The target was the glycosyltransferase 61 catalytic domain-containing protein of a flowering plant (Mesangiospermae), possibly just one domain of it. Its site was mostly helical, with exposed aromatic side chains and backbone groups available for hydrogen bonding.

Target sequence: MAPTNLGEIANQKPRLALLLRNGSRSLENEGEVVAMAEEMGFAVEVMRPEKTTELAAIYMVLNRSEVMLGVHGAAMTHFLFMRPGSVFVQIIPIGTEWASETYYGAPARRMGLRYISYKVKAEESSLWKEYGKEHPVVREPGTINARGWEETKRVYLDRQNVRLDLGRFRRTMDRVRRYLESRRPEKVEEEERN

The binder, a nanobody, started as: EVQLVESGGGLVQPGGSLRLSCTTSTSISGLFATGWYRQAPGKQRELVASIRNDGVPYYADSMKGRFTISRDNARNTVFLEMNNLTTEDTAVYYCNAELVDRLLNGYRYWGQGTQVTVSS

In silico complex, binder last:
Amino acid sequence: MAPTNLGEIANQKPRLALLLRNGSRSLENEGEVVAMAEEMGFAVEVMRPEKTTELAAIYMVLNRSEVMLGVHGAAMTHFLFMRPGSVFVQIIPIGTEWASETYYGAPARRMGLRYISYKVKAEESSLWKEYGKEHPVVREPGTINARGWEETKRVYLDRQNVRLDLGRFRRTMDRVRRYLESRRPEKVEEEERN
Amino acid sequence: EVQLVESGGGLVQPGGSLRLSCTTSTSISGLFATGWYRQAPGKQRELVASIRNDGVPYYADSMKGRFTISRDNARNTVFLEMNNLTTEDTAVYYCNAELVDRLLNGYRYWGQGTQVTVSS
Repeated sequence: MAPTNLGEIANQKPRLALLLRNGSRSLENEGEVVAMAEEMGFAVEVMRPEKTTELAAIYMVLNRSEVMLGVHGAAMTHFLFMRPGSVFVQIIPIGTEWASETYYGAPARRMGLRYISYKVKAEESSLWKEYGKEHPVVREPGTINARGWEETKRVYLDRQNVRLDLGRFRRTMDRVRRYLESRRPEKVEEEERN
Repeated sequence: EVQLVESGGGLVQPGGSLRLSCTTSTSISGLFATGWYRQAPGKQRELVASIRNDGVPYYADSMKGRFTISRDNARNTVFLEMNNLTTEDTAVYYCNAELVDRLLNGYRYWGQGTQVTVSS
């Protein structure tokens, strides 16, 4: 439930849970992302869930957080632990849009979360350096997706990493911050004794 | 589990046309992709055409301009229209569906196949 003091709730930094991945679809500049989020006024808690990570530990972090942030992957299913009205920001690598929306984005909205998708640009993807901006893998990922899930997984899920453009990503996080500020109770002084 | 039933195969002369149909046991808008593969005698099964859940079609290069894939979501049916058929198109044609679960595992399902024979 809520903390014991409403005045303290109004003054607390919003908690942001950053769910990081091991291996594929890693966030290559995670330290810069953490630093930027802290500069912007978030209390950042970093998690790296594995198969052996206790579900209760993941629940405790996410249920107390105002924001969940992570790169698309099976761990995004933990959005289920967020409270209604909380923010879910999913970083979506090139070519992963359908699964991101179908299994995590749409359900998060139905649960009452504020869902924000951050679609990675070519320059933010390791695929750009590997293939070049004009290659169909980068320019027209739908053509690779149409070959089937096995090829989609091999190209986009198993081998892609992301490095966020901080200026661009900051604008997304400004939207998050403003949303959370608009939801804060305006309680400055008690009008009656309870 | 997805069940697939093909129909529309048969014997046709070179230059002719056929329309294949595939009815799925589940909503096709909820599948990652649906499509058609074929297997000629002594050859490996090959992709002919697929259509992903958003309706965007894809064709193998050798099918360029002759084949059209489409779907009717309300009837859970995927179609393959084949024109200007040649003897090289003789094969068993299989409907295929791909499901991706919430853990991002992929599963493929196949129909029993429908024979297309192109001969003069």

Every structure and binding outcome here came from a model, and none was measured. Numbering runs sequentially along each chain, not by an antibody scheme.

In the starting design, the binder's CDR1 lay against target W98 and W149, CDR2 met target N145 to R147, and CDR3 reached across target Y103, Y104 and W149. This design served as the current lead until a trial improved on it.

The first trial was G106->I, at a CDR3 glycine that grazed target W149. It was computed to be strongly unfavorable, with no reliable binding pose. The loop may need glycine's small size or backbone freedom here.

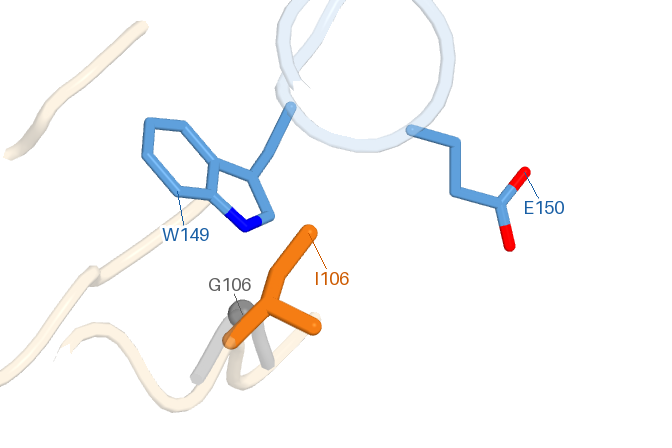
G106->I near target W149 and E150, with the old side chain gray, the new one orange and target residues blue. Here and below, any dashes link polar atoms that lie close in one sampled model; the text follows the consensus of the predictions, so the two can differ.

Next came S50->V + E98->Y + V100->I. Binder S50 had hydrogen-bonded to the backbone of target A146, binder E98 to that of target W149, and binder V100 had rested on target W98, Y103 and W149. The predicted effect was strongly negative, and no convincing complex formed. Valine lacks serine's hydroxyl, but any of the changes could have been responsible.

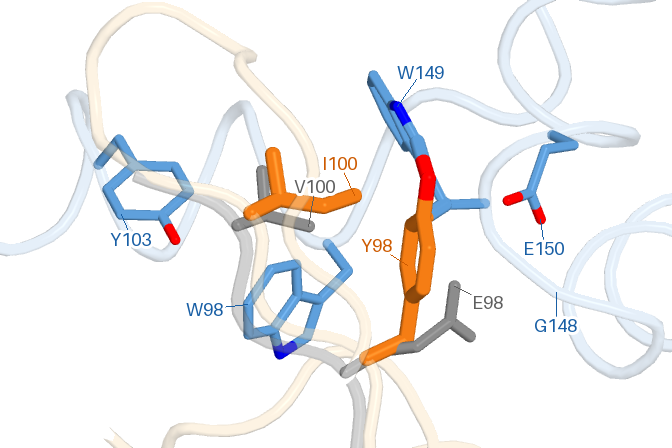
V100->I and E98->Y with target W98, Y103, G148, W149 and E150.

F32->L replaced a CDR1 ring nestled among target W98, N145, G148, W149 and T152. The change was predicted to be deleterious. Leucine kept only the tryptophan contacts, suggesting that a broad, flat ring fills this hollow better.

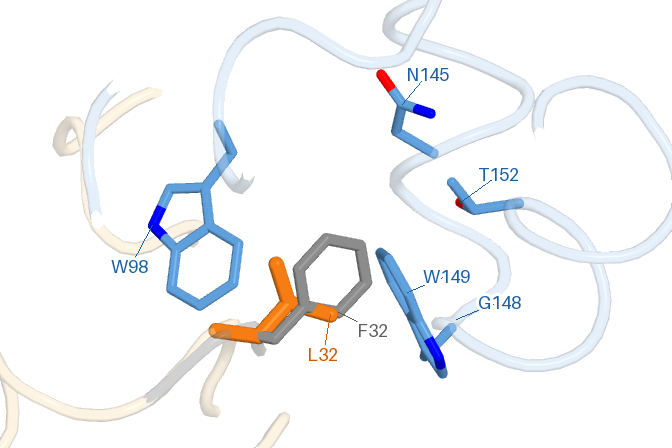
F32->L with target W98, N145, G148, W149 and T152.

F32->S + D101->Y + R102->I changed that ring again, along with binder D101, which brushed target Y103, and binder R102, which lay against it and made a backbone hydrogen bond to target Y104. The set was computed to be highly unfavorable, leaving the pose uncertain. Losing the ring probably contributed, though its share could not be separated.

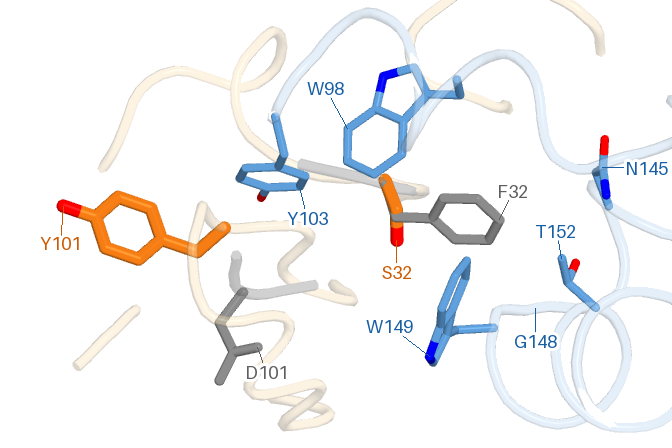
F32->S and D101->Y, overlaid on the current lead's pose, with target W98, Y103, N145, G148, W149 and T152.

G106->R returned to the glycine beside target W149. Its predicted effect was sharply negative, with no dependable pose. Since greasy and charged replacements fared alike, the likely requirement was glycine's compactness or flexibility.

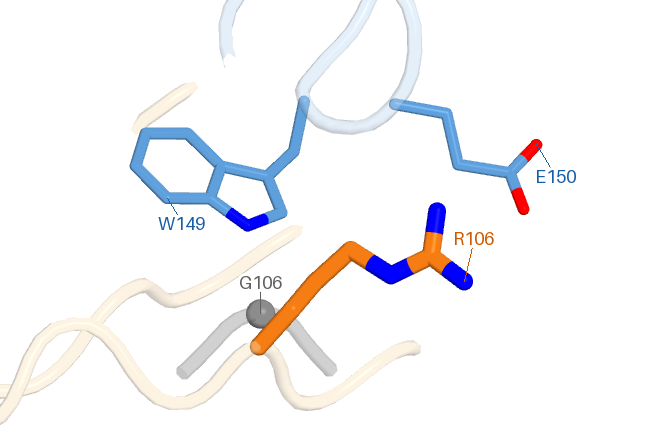
G106->R beside target W149 and E150.

S50->T altered the CDR2 serine bonded to the backbone of target A146. This was predicted to be neutral. Threonine kept the hydrogen bond, and its extra methyl group apparently fitted without adding anything.

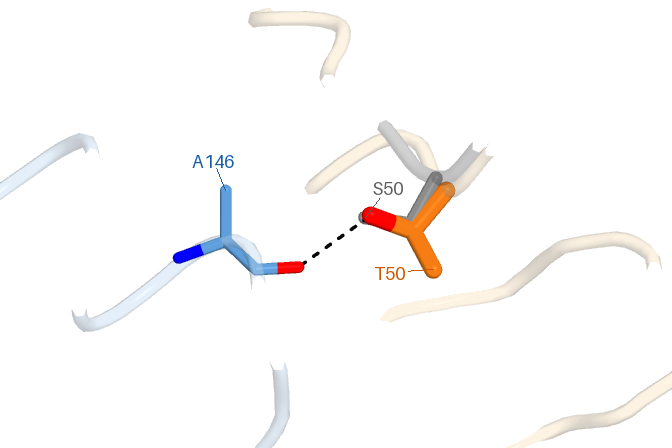
S50->T beside target A146.

In R108->W, the outgoing CDR3 arginine had only skimmed target R147 and G148. The change was predicted to be severely deleterious, and the binder found no credible placement. Such faint contacts did not explain the loss, though a bulky indole may have disturbed the loop.

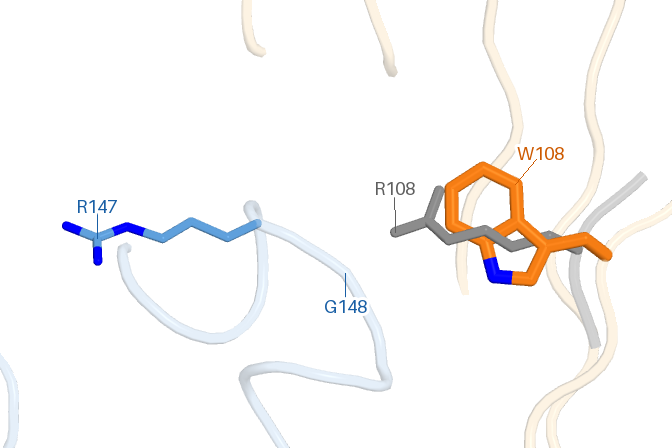
R108->W with target R147 and G148.

L31->A shortened a CDR1 side chain that scarcely reached target W98. The predicted effect was negligible. Alanine still grazed that tryptophan, and binder N53 lost its hydrogen bond to it at no evident cost.

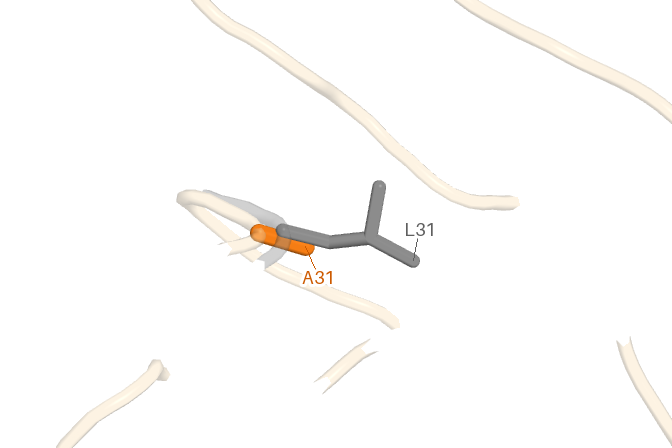
L31->A, with no target residue close enough to draw.

L31->F put a ring at the same position on the fringe of target W98. It too was predicted to be neutral. Contact stayed marginal, so size seemed to matter little here.

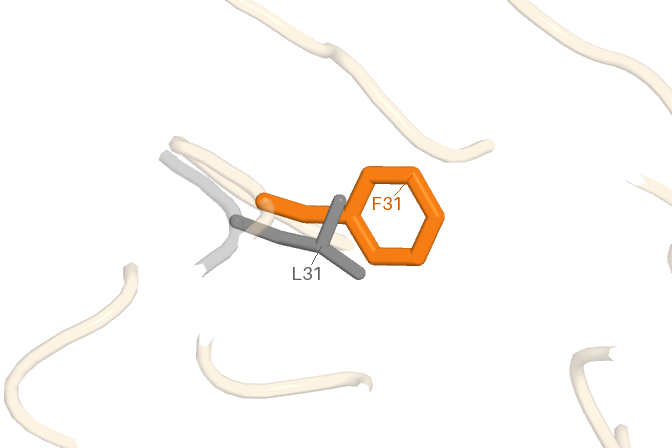
L31->F, with no target residue within drawing range.

L31->R then swapped that lightly touching leucine for arginine. This was computed to be very unfavorable, with no trustworthy pose. Because small and large nonpolar residues were both tolerated, the charge was the likelier problem.

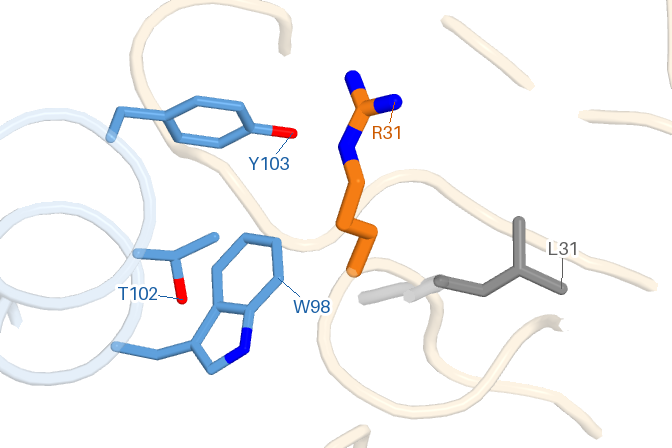
L31->R, overlaid on the current lead's pose, with target W98, T102 and Y103.

R102->Y changed the CDR3 residue that leaned on target Y103 and bonded through its backbone to target Y104. The change was predicted to be beneficial, and this design became the current lead. The contacts stayed the same and so did not explain the gain, although a ring may suit these aromatic neighbors better than a flexible, charged chain.

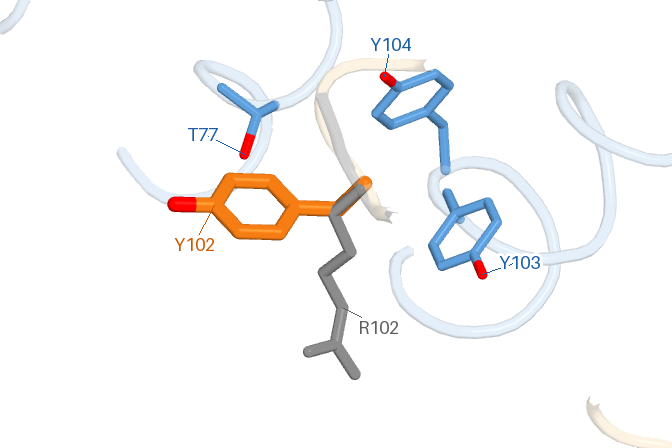
R102->Y with target T77, Y103 and Y104.

Y58->N + D101->F + L104->I followed. Binder Y58 had covered target A146 and R147, and binder D101 had grazed target Y103. Binder L104 had sat among target H72, G73, Y104, W149 and L157, its backbone bonded to W149. The predicted effect was strongly negative, and no clear pose emerged. Lost packing at binder position 58 or 104 was plausible, but no change was tested alone.

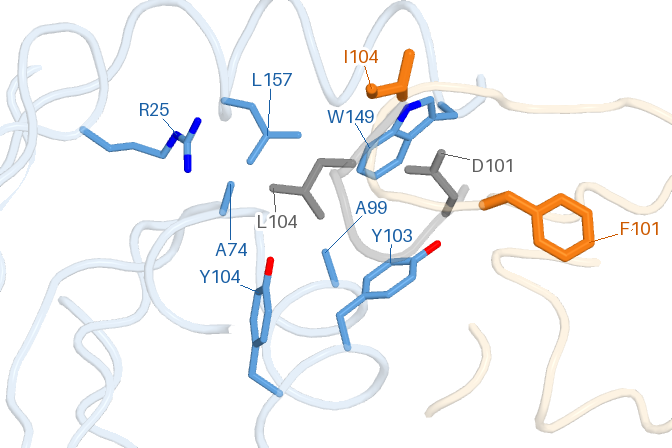
L104->I and D101->F with target R25, A74, A99, Y103, Y104, W149 and L157.

In G30->W + F32->I + Y102->N, binder G30 had brushed target Y103, binder F32 had touched target W98, G148 and W149, and binder Y102 had contacted target Y103 and Y104. The combination was computed to be unfavorable. The new tryptophan made only slight contact, isoleucine lost target G148, and asparagine kept the tyrosine's contacts. Removing the rings at binder positions 32 and 102 may have hurt, in line with the earlier single changes.

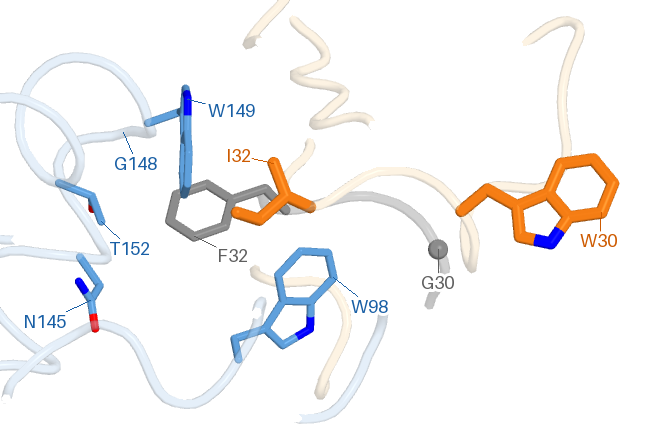
F32->I and G30->W with target W98, N145, G148, W149 and T152.

R52->A removed a CDR2 arginine that, in the current lead, pressed against target G142 and N145 and hydrogen-bonded to both. The change was computed to be strongly favorable and was carried forward. Alanine settled against target A146, while binder V56 gained contact with target G142 and T143. The long side chain may have held CDR2 away from the helix, with closer packing worth more than its hydrogen bonds.

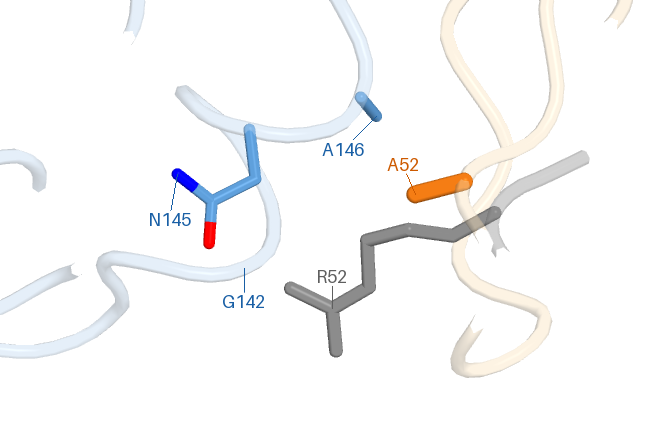
R52->A with target G142, N145 and A146.

N105->Q lengthened a CDR3 amide at the edge of target W149. It was predicted to be neutral. Glutamine touched that residue just as lightly, as expected of a similar side chain in a peripheral spot.

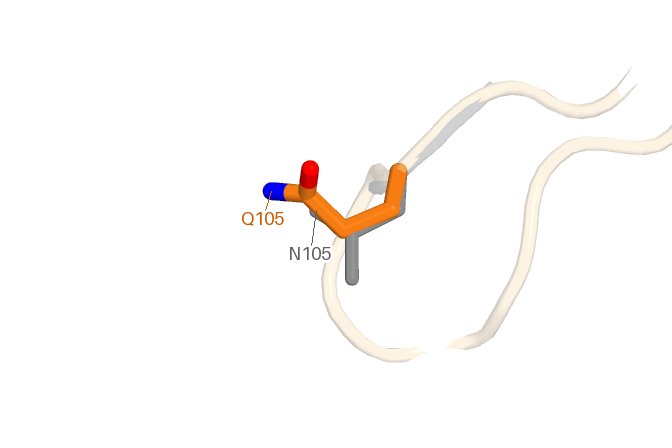
N105->Q, with no target residue near enough to show.

Then came V56->S + L99->R + V100->L. Binder V56 had rested on target G142 and T143, and binder L99 had no consistent contact. Binder V100 had touched target Y103 and W149, its backbone bonded to Y103. The predicted effect was positive, making this the current lead. Leucine kept those contacts and added target W98, serine retained only target G142, and arginine grazed target Y103. Binder A52 gained target N145, while binder Y102 stopped packing against target Y103. Leucine's longer reach among the aromatics may have helped, but credit could not be assigned.

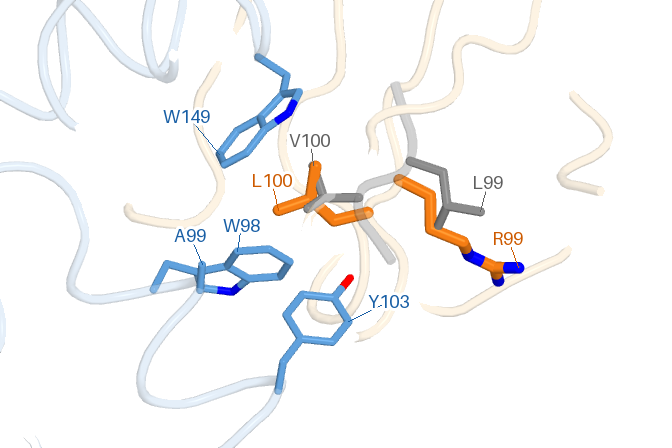
V100->L and L99->R with target W98, A99, Y103 and W149.

G30->R added a side chain where CDR1 passed lightly over target W98 and Y103. The computed effect was neither favorable nor unfavorable. Arginine engaged them no further, perhaps because it could point into solvent.

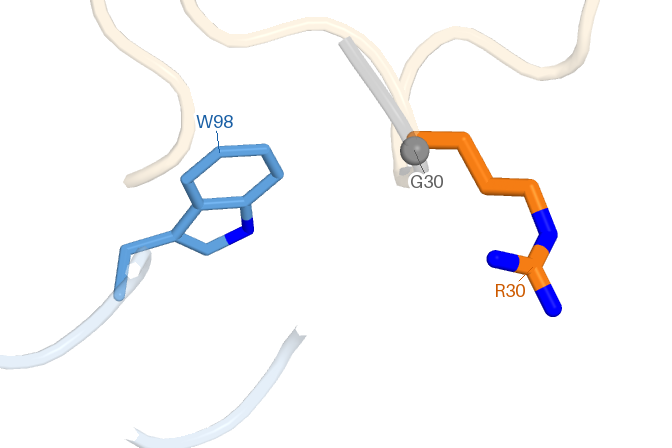
G30->R near target W98.

E98->Q took the charge off a CDR3 residue that lay on target G148 and W149 and bonded to the latter's backbone. It was predicted to be neutral and was not kept. Glutamine preserved those contacts and added a hydrogen bond to target E150, which also formed a salt bridge with binder R108. These exposed polar pairings may have merely replaced interactions with water.

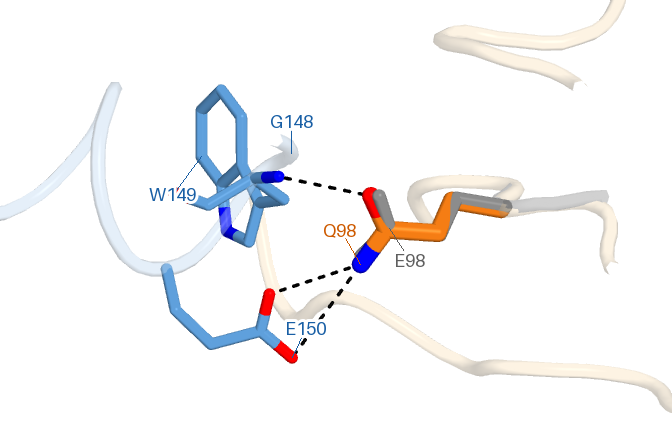
E98->Q with target G148, W149 and E150.

The best design overall carried R52->A + V56->S + L99->R + V100->L + R102->Y. It was predicted to bind far better than the starting design, with a confidently modelled interface.

Final sequence: EVQLVESGGGLVQPGGSLRLSCTTSTSISGLFATGWYRQAPGKQRELVASIANDGSPYYADSMKGRFTISRDNARNTVFLEMNNLTTEDTAVYYCNAERLDYLLNGYRYWGQGTQVTVSS

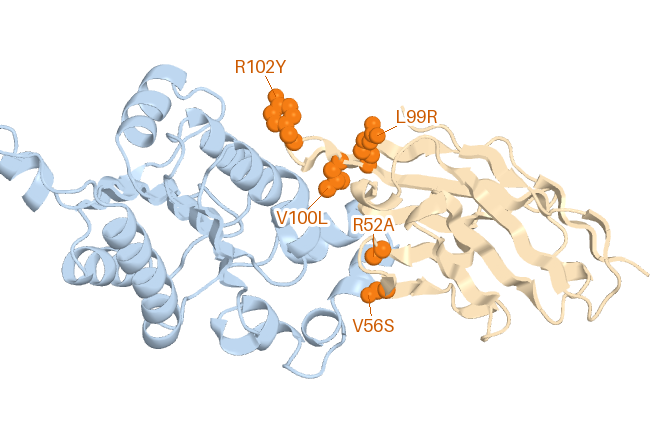
The final complex, with the target pale blue, the binder pale orange and side chains that differ from the start as orange spheres.

For this target, the predictions favored nonpolar packing around its W98, Y103, Y104 and W149. On the binder, that meant phenylalanine at 32 and tyrosine over arginine at 102. Leucines at 100 and 104 completed the cluster, though neither was tested alone, and the backbones of binder 100, 102 and 104 supplied hydrogen bonds.

Along the target's G142 to W149 stretch, the predictions favored a small alanine at binder 52, with serine or threonine at 50 and glutamate or glutamine at 98 bonding to the target backbone. Binder Y58 covered target A146 and R147 alongside them.

The predictions argued against shrinking the ring at binder 32, placing arginine at 31 or 52, putting tryptophan at 108, or replacing glycine 106 with a bulky residue. Close fit appeared to count for more than extra polar bonds, and even binder positions that scarcely touched the target were not always free to change.